Shaping a minibinder against a Streptomyces acetyltransferase domain

The target is an N-acetyltransferase domain-containing protein from an unclassified Streptomyces, and the binder has 87 residues. Every structure and binding effect here comes from prediction, not laboratory measurement.

Target sequence: MSTHIPGLSGPGDECLLLVHVRQVVGQVHYRICTDCAQGVITALTLDERFLGSGLGTRALSHLRSRHPGLAWRSTLSMRTTRDLLRRMRIPTVMADTLCAHGPAAA

Starting design: GRRRRRRRFRARLVFVLIFLLGDSIIMFLVFRFSGRSRRRRRRRPRRILRRASPVIERMERRFRRLRRRRGEDEEEEEIEEYEVEVD

Predicted structure:
Amino acid sequence: MSTHIPGLSGPGDECLLLVHVRQVVGQVHYRICTDCAQGVITALTLDERFLGSGLGTRALSHLRSRHPGLAWRSTLSMRTTRDLLRRMRIPTVMADTLCAHGPAAA
Amino acid sequence: GRRRRRRRFRARLVFVLIFLLGDSIIMFLVFRFSGRSRRRRRRRPRRILRRASPVIERMERRFRRLRRRRGEDEEEEEIEEYEVEVD
Repeated sequence: MSTHIPGLSGPGDECLLLVHVRQVVGQVHYRICTDCAQGVITALTLDERFLGSGLGTRALSHLRSRHPGLAWRSTLSMRTTRDLLRRMRIPTVMADTLCAHGPAAA
Repeated sequence: GRRRRRRRFRARLVFVLIFLLGDSIIMFLVFRFSGRSRRRRRRRPRRILRRASPVIERMERRFRRLRRRRGEDEEEEEIEEYEVEVD
């Protein structure tokens, strides 16, 4: 078994940056596995000014629309994101339950 | 150019969306990371944003022009994917 841990060296990772006036006000880091039809959110931050503004909901809805047909899940357990993830019906899973597909180029 | 050939890309900007949230202009940027970088946690969002800044500024200007001239609510414009080399 290699040195990899899901979330550290998995398949192609993406990041959705949320920008206001050229400043990062949020980030969503996630992985896509098309073979398993799954998306996994591995990090989610929102600037305090945009809590309660609908920005987080819009960001996660956007991810769903870009990748229709995926089952989304999260490895996050922080209280600050829990309500948002629950509203978006994104369950929390343990990182060791994620698929082991390698880093696909696509 | 030579600058583009010397730079190793760590992130590729694959999508940009601009819209209004209340009175705020918000931009969604999707970056895809290539290679087997183990520095994902240490990625510098500000550094990535700075490297893409010329493209972002052009798109903001275009968005503001469209909004002012057409009077439309700013719909999400789906912008074609394109590659931007960033560190």

The binder's second strand pairs with a target strand, making backbone hydrogen bonds to Asp13, Cys15, Leu17 and Val19. Its first strand rests against the target helix carrying Leu55, Arg58, His62 and Arg66, while its second helix lies over the target's Arg22 through Gln27. Substitutions always refer to the binder.

The first trial makes R46L, E57Y and E76D. Only Glu57 has a steady contact, a salt bridge to the target's Arg22. Placed in the starting design, the set shifts predicted binding unfavorably. Tyr57 still leans on Arg22 but cannot pair with its charge, and the pose moves, which may explain the decline.

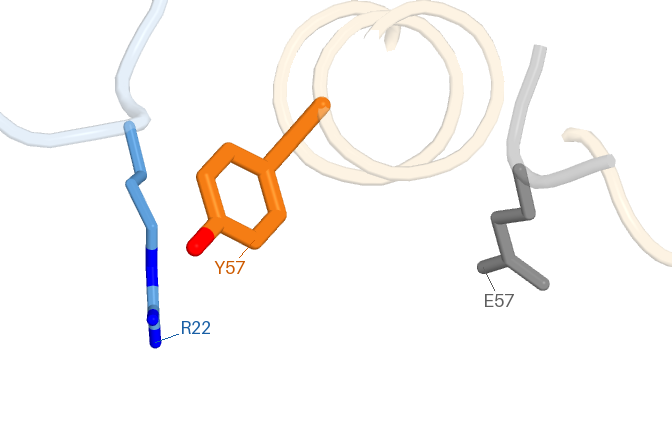
E57Y near the target's Arg22, with the old binder laid onto the new pose, the old side chain gray, the new one orange and target residues blue. The close-ups each come from a single predicted structure, whose polar contacts are dashed; the discussion ignores those that don't recur across predictions.

Trial two combines S24G, F28L and V30T. Ser24 grazes the target's His20 and Phe50, Phe28 lies between its strand and helix, and Val30 touches its Arg66. Next to the starting design, this variant is predicted to bind better and becomes the current lead. Leu28 keeps the target's Leu18, Ala59 and His62, and the binder's Ile25 gains a backbone bond to the target's Val21. Longer strand pairing may be the benefit, though no substitution can claim it alone.

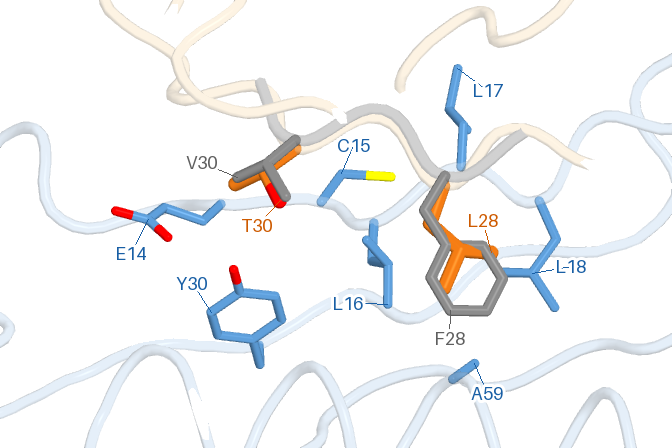
F28L and V30T beside the target's Glu14 through Leu18, Tyr30 and Ala59.

Trial three tries R32V, R39E and E57Y. Arg32 and Glu57 form salt bridges with the target's Glu14 and Arg22, respectively, while Arg39 has no steady partner. The combination seems to hurt predicted binding badly. The variant finds no reliable placement, so contacts cannot identify the cause, although Tyr57 now appears in two setbacks.

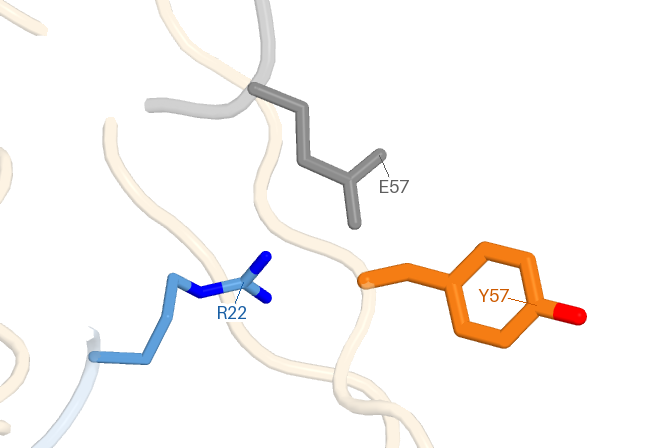
E57Y near the target's Arg22, with the variant laid onto the earlier design's pose.

Trial four brings L28Q, F31Y and R39K. Leu28 sits against the target's Leu18, Ala59 and His62, Phe31 against its Leu17, and Arg39 is free. In the current lead, these shift predicted binding sharply downward. Gln28 hydrogen-bonds to the target's His62, but the backbone bond to its Val21 disappears. A polar amide probably suits this largely hydrophobic site poorly.

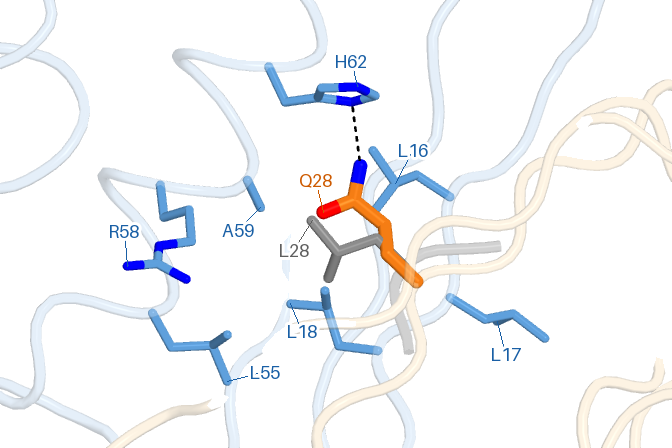
L28Q among the target's Leu16, Leu18, Ala59 and His62.

Trial five makes M27Q, F33V and R39A. Met27 pairs with the target's Val19 backbone, Phe33 covers its Asp13 through Cys15, and Arg39 remains free. Compared with the current lead, the variant is expected to bind worse. Gln27 keeps the pairing, but the pose shifts and Val33 meets the target's Leu8, Gly10 and Pro11. The aromatic ring may help seat this end of the strand.

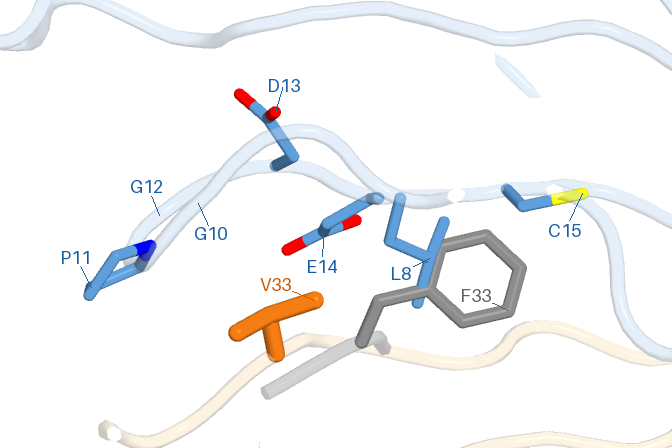
F33V with the target's Leu8 and Gly10 through Cys15.

Trial six pairs V14Q with P45A. Val14 brushes the target's Arg66, and Pro45 nestles against its Leu17, Val24 and Gln27. The pair seems very harmful to modelled binding. Gln14 hydrogen-bonds to Arg66, but the binder's neighboring Phe15 loses its helix contacts, and Ala45 reaches only Leu17. Either loss of packing could be responsible.

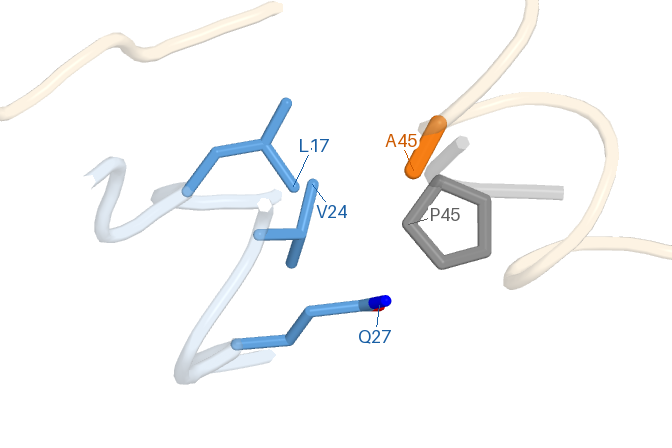
P45A beside the target's Leu17, Val24 and Gln27.

Trial seven introduces L17K and R46Q. The binder's Leu17 rests on the target's His62, and Arg46 skims its Val24. Together they move predicted binding favorably, and both are carried forward. Lys17 keeps His62, while Gln46 hydrogen-bonds to the target backbone at Arg22 and Val24. The binder's Arg38 and Arg41 also gain salt bridges to the target's Asp13. An amide can both donate and accept hydrogen bonds, which plausibly suits this stretch of backbone.

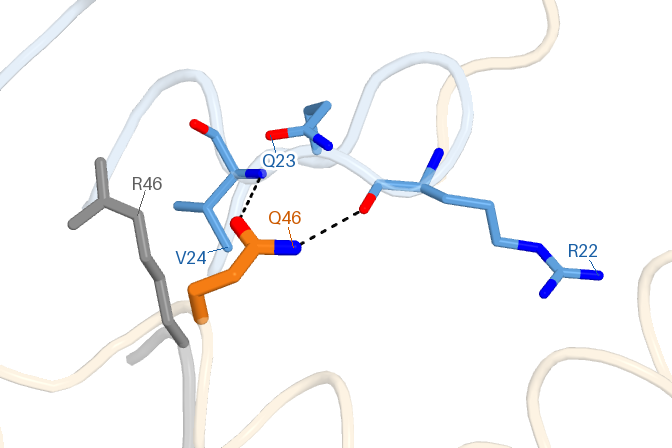
R46Q beside the target's Arg22, Gln23 and Val24.

Trial eight tests L29M, R41H and P45I. Leu29 touches the target's Val19, Arg41 pairs with its Asp13, and Pro45 meets its Val24 and Gln27. Predicted binding is weaker than the current lead's. Met29 preserves its contacts, but His41 gives up the salt bridge, Ile45 misses Val24, and Gln46 loses its bonds to the target backbone. Replacing proline may unsettle the second helix.

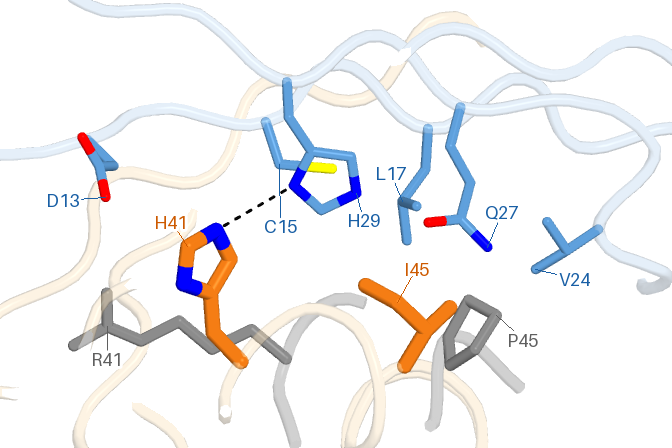
P45I and R41H with the target's Asp13, Leu17, Val24, Gln27 and His29.

Trial nine makes V14I and F33P. Val14 grazes the target's Arg66, while Phe33 bonds to its Asp13 backbone and covers Glu14 and Cys15. This pair appears to damage computed binding severely. Ile14 stays peripheral, but Pro33 loses the backbone bond and touches only Asp13. Proline has no amide hydrogen to donate, making it the likelier culprit.

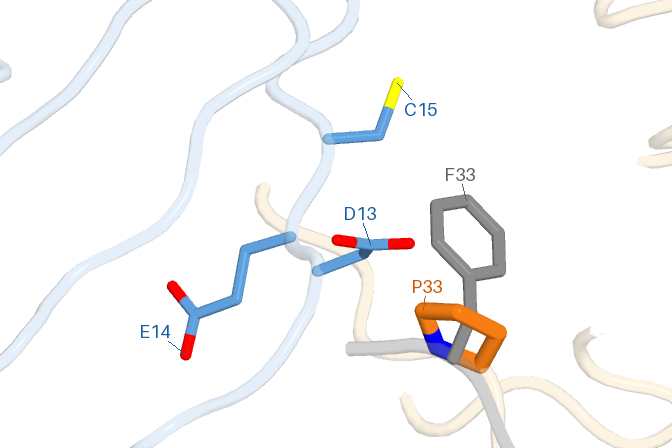
F33P against the target's Asp13, Glu14 and Cys15.

Trial ten combines L21H and R41Y. Leu21 contacts the target's Leu55, and Arg41 bridges to its Asp13. Added to the current lead, they lower predicted binding. His21 keeps Leu55 and gains a bond to the target's Ser53 backbone, while Tyr41 scarcely reaches its Gln27. Histidine may be a poorer partner for leucine, or tyrosine may contribute too little.

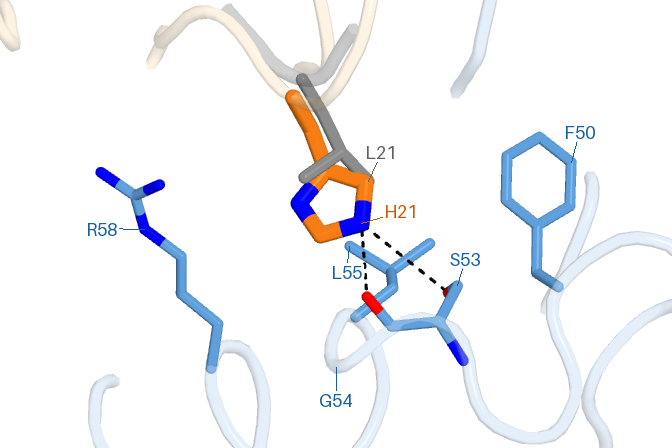
L21H near the target's Ser53, Gly54 and Leu55.

Trial eleven tries L28F, R32S and R38A. Leu28 occupies the hydrophobic site by the target's Leu18, while Arg32 and Arg38 pair with its Glu14 and Asp13. The variant is predicted to bind about as well as the current lead, which stays. Phe28 spreads across more of the target helix, and both salt bridges vanish. Either those bridges matter little or the extra packing offsets their loss.

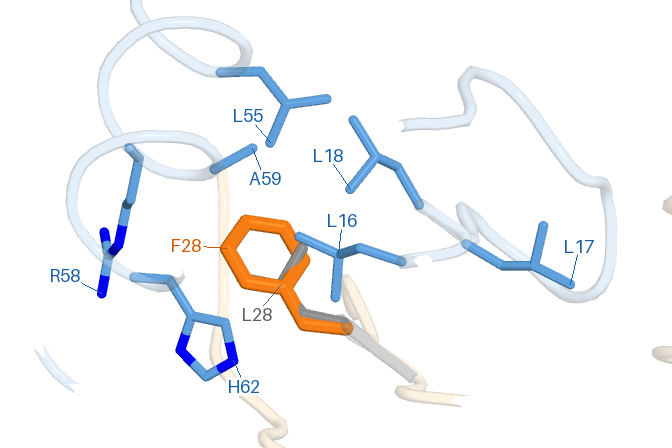
L28F among the target's Leu16, Leu18, Leu55, Arg58, Ala59 and His62.

Trial twelve makes G35S, R41V and I79E. Of the old residues, only Arg41 holds the target, through Asp13. The set seems to help predicted binding and becomes the current lead. Val41 trades the salt bridge for packing on the target's His29, Ser35 brushes its Asp13, and Glu79 has no steady partner. The bridge thus looks dispensable, and valine may fit against His29 better than histidine or tyrosine does.

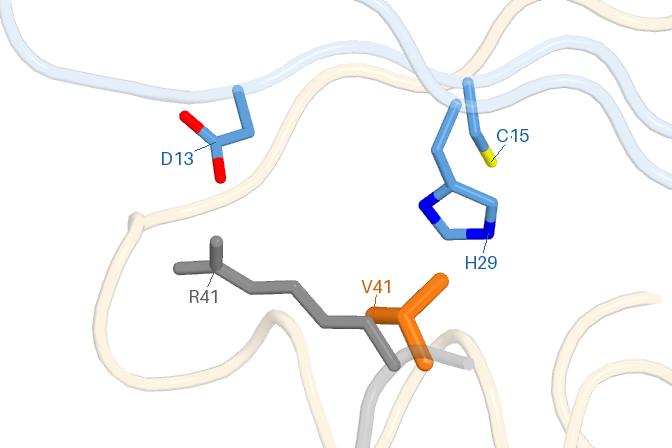
R41V with the target's Asp13, Cys15 and His29.

Trial thirteen brings F19K, R38S and R42M. Phe19 lies on the target's Arg58, Arg38 pairs with its Asp13, and Arg42 contacts its Gln27, His29 and Ala43. These shift modelled binding downward. Met42 keeps those contacts and Ser38 meets His29, but Lys19 puts a positive charge beside Arg58, and the binder's Glu75 loses its salt bridge there. Repulsion is a plausible cause.

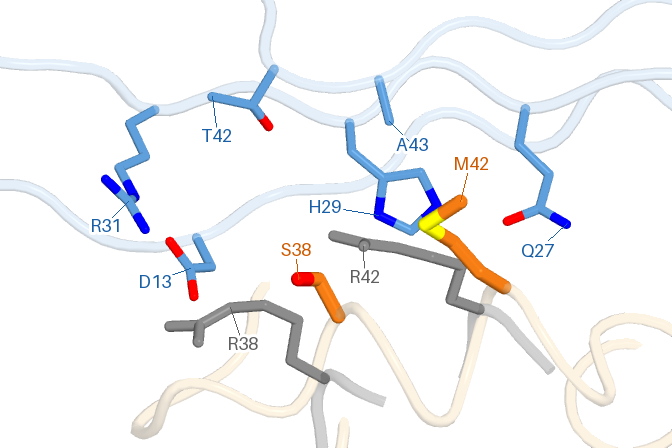
R42M and R38S near the target's Asp13, Gln27, His29, Arg31 and Ala43.

Trial fourteen tests F15D, K17M and R38N. Phe15 covers the target's His62 and Arg66, Lys17 also touches His62, and Arg38 pairs with its Asp13. Against the current lead, the variant is predicted to bind less well. Asp15 bonds to His62 and forms a salt bridge with Arg66, Met17 keeps His62, and Asn38 hydrogen-bonds to Asp13. These polar links may not repay the loss of an aromatic face.

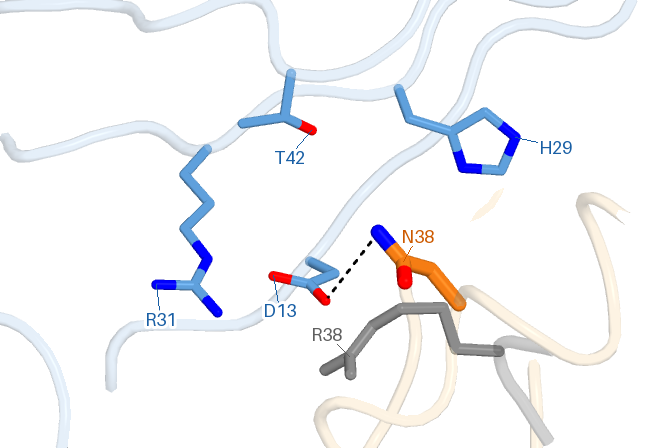
R38N near the target's Asp13, His29, Arg31 and Thr42.

Trial fifteen pairs R42F with E57Q. Arg42 bonds through its backbone to the target's Gln27 and rests on His29 and Ala43, while Glu57 now only skims its Arg22. The pair seems not to matter for predicted binding, so the lead stands. Phe42 retains those contacts and adds the target's Thr45, and Gln57 stays marginal. Neither charge appears essential here.

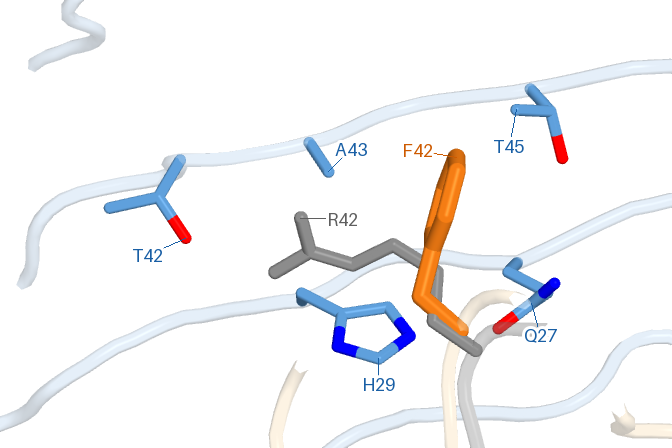
R42F with the target's Gln27, His29, Ala43 and Thr45.

Trial sixteen makes P45L and E60K. Pro45 touches the target's Leu17, Val24 and Gln27, and Glu60 forms a salt bridge with its Arg22. In the current lead, they shift predicted binding unfavorably. Leu45 retains only Leu17, and Lys60 loses the bridge. Both may contribute, and every replacement for Pro45 has missed Val24.

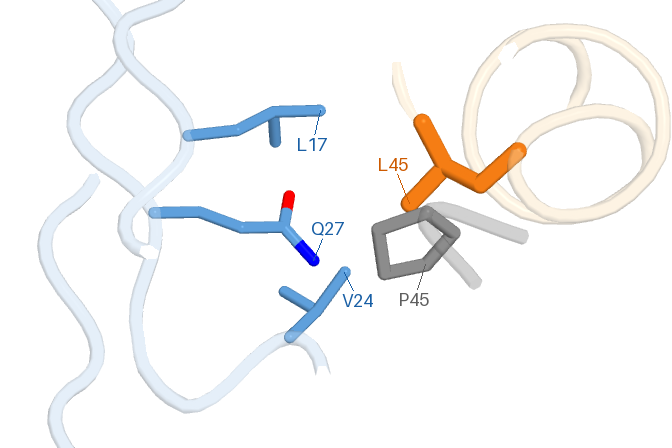
P45L beside the target's Leu17, Val24 and Gln27.

The best design is the one from trial twelve, carrying L17K, S24G, F28L, V30T, G35S, R41V, R46Q and I79E. It is predicted to bind far better than the start, with a confidently modelled interface.

Final design: GRRRRRRRFRARLVFVKIFLLGDGIIMLLTFRFSSRSRRRVRRRPQRILRRASPVIERMERRFRRLRRRRGEDEEEEEEEEYEVEVD

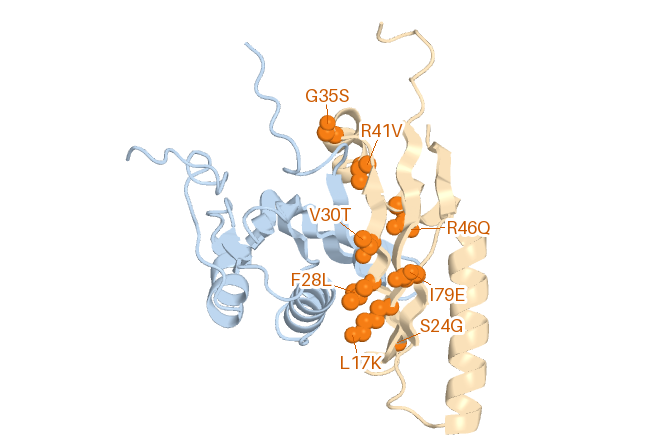
The whole final complex, with the target pale blue, the binder pale orange and side chains that differ from the start as orange spheres.

The predictions favor a binder whose positions 25 to 33 pair with the target strand from Val21 to Asp13, with leucine or phenylalanine at 28 and phenylalanine at 33. Against the target helix, they favor the binder's Phe15, Phe19 and Leu21. Elsewhere on the binder, they favor Val41 against the target's His29, Pro45 against its Val24, Gln46 for its backbone and Glu60 for its Arg22. Binder arginines 32, 38 and 42 look more negotiable.

Because substitutions come in groups, each preference is an inference. The predictions argue against proline in the pairing strand, polar replacements at the hydrophobic contacts of positions 15, 21 and 28, tyrosine at 57, and lysine facing the target's Arg58 or Arg22.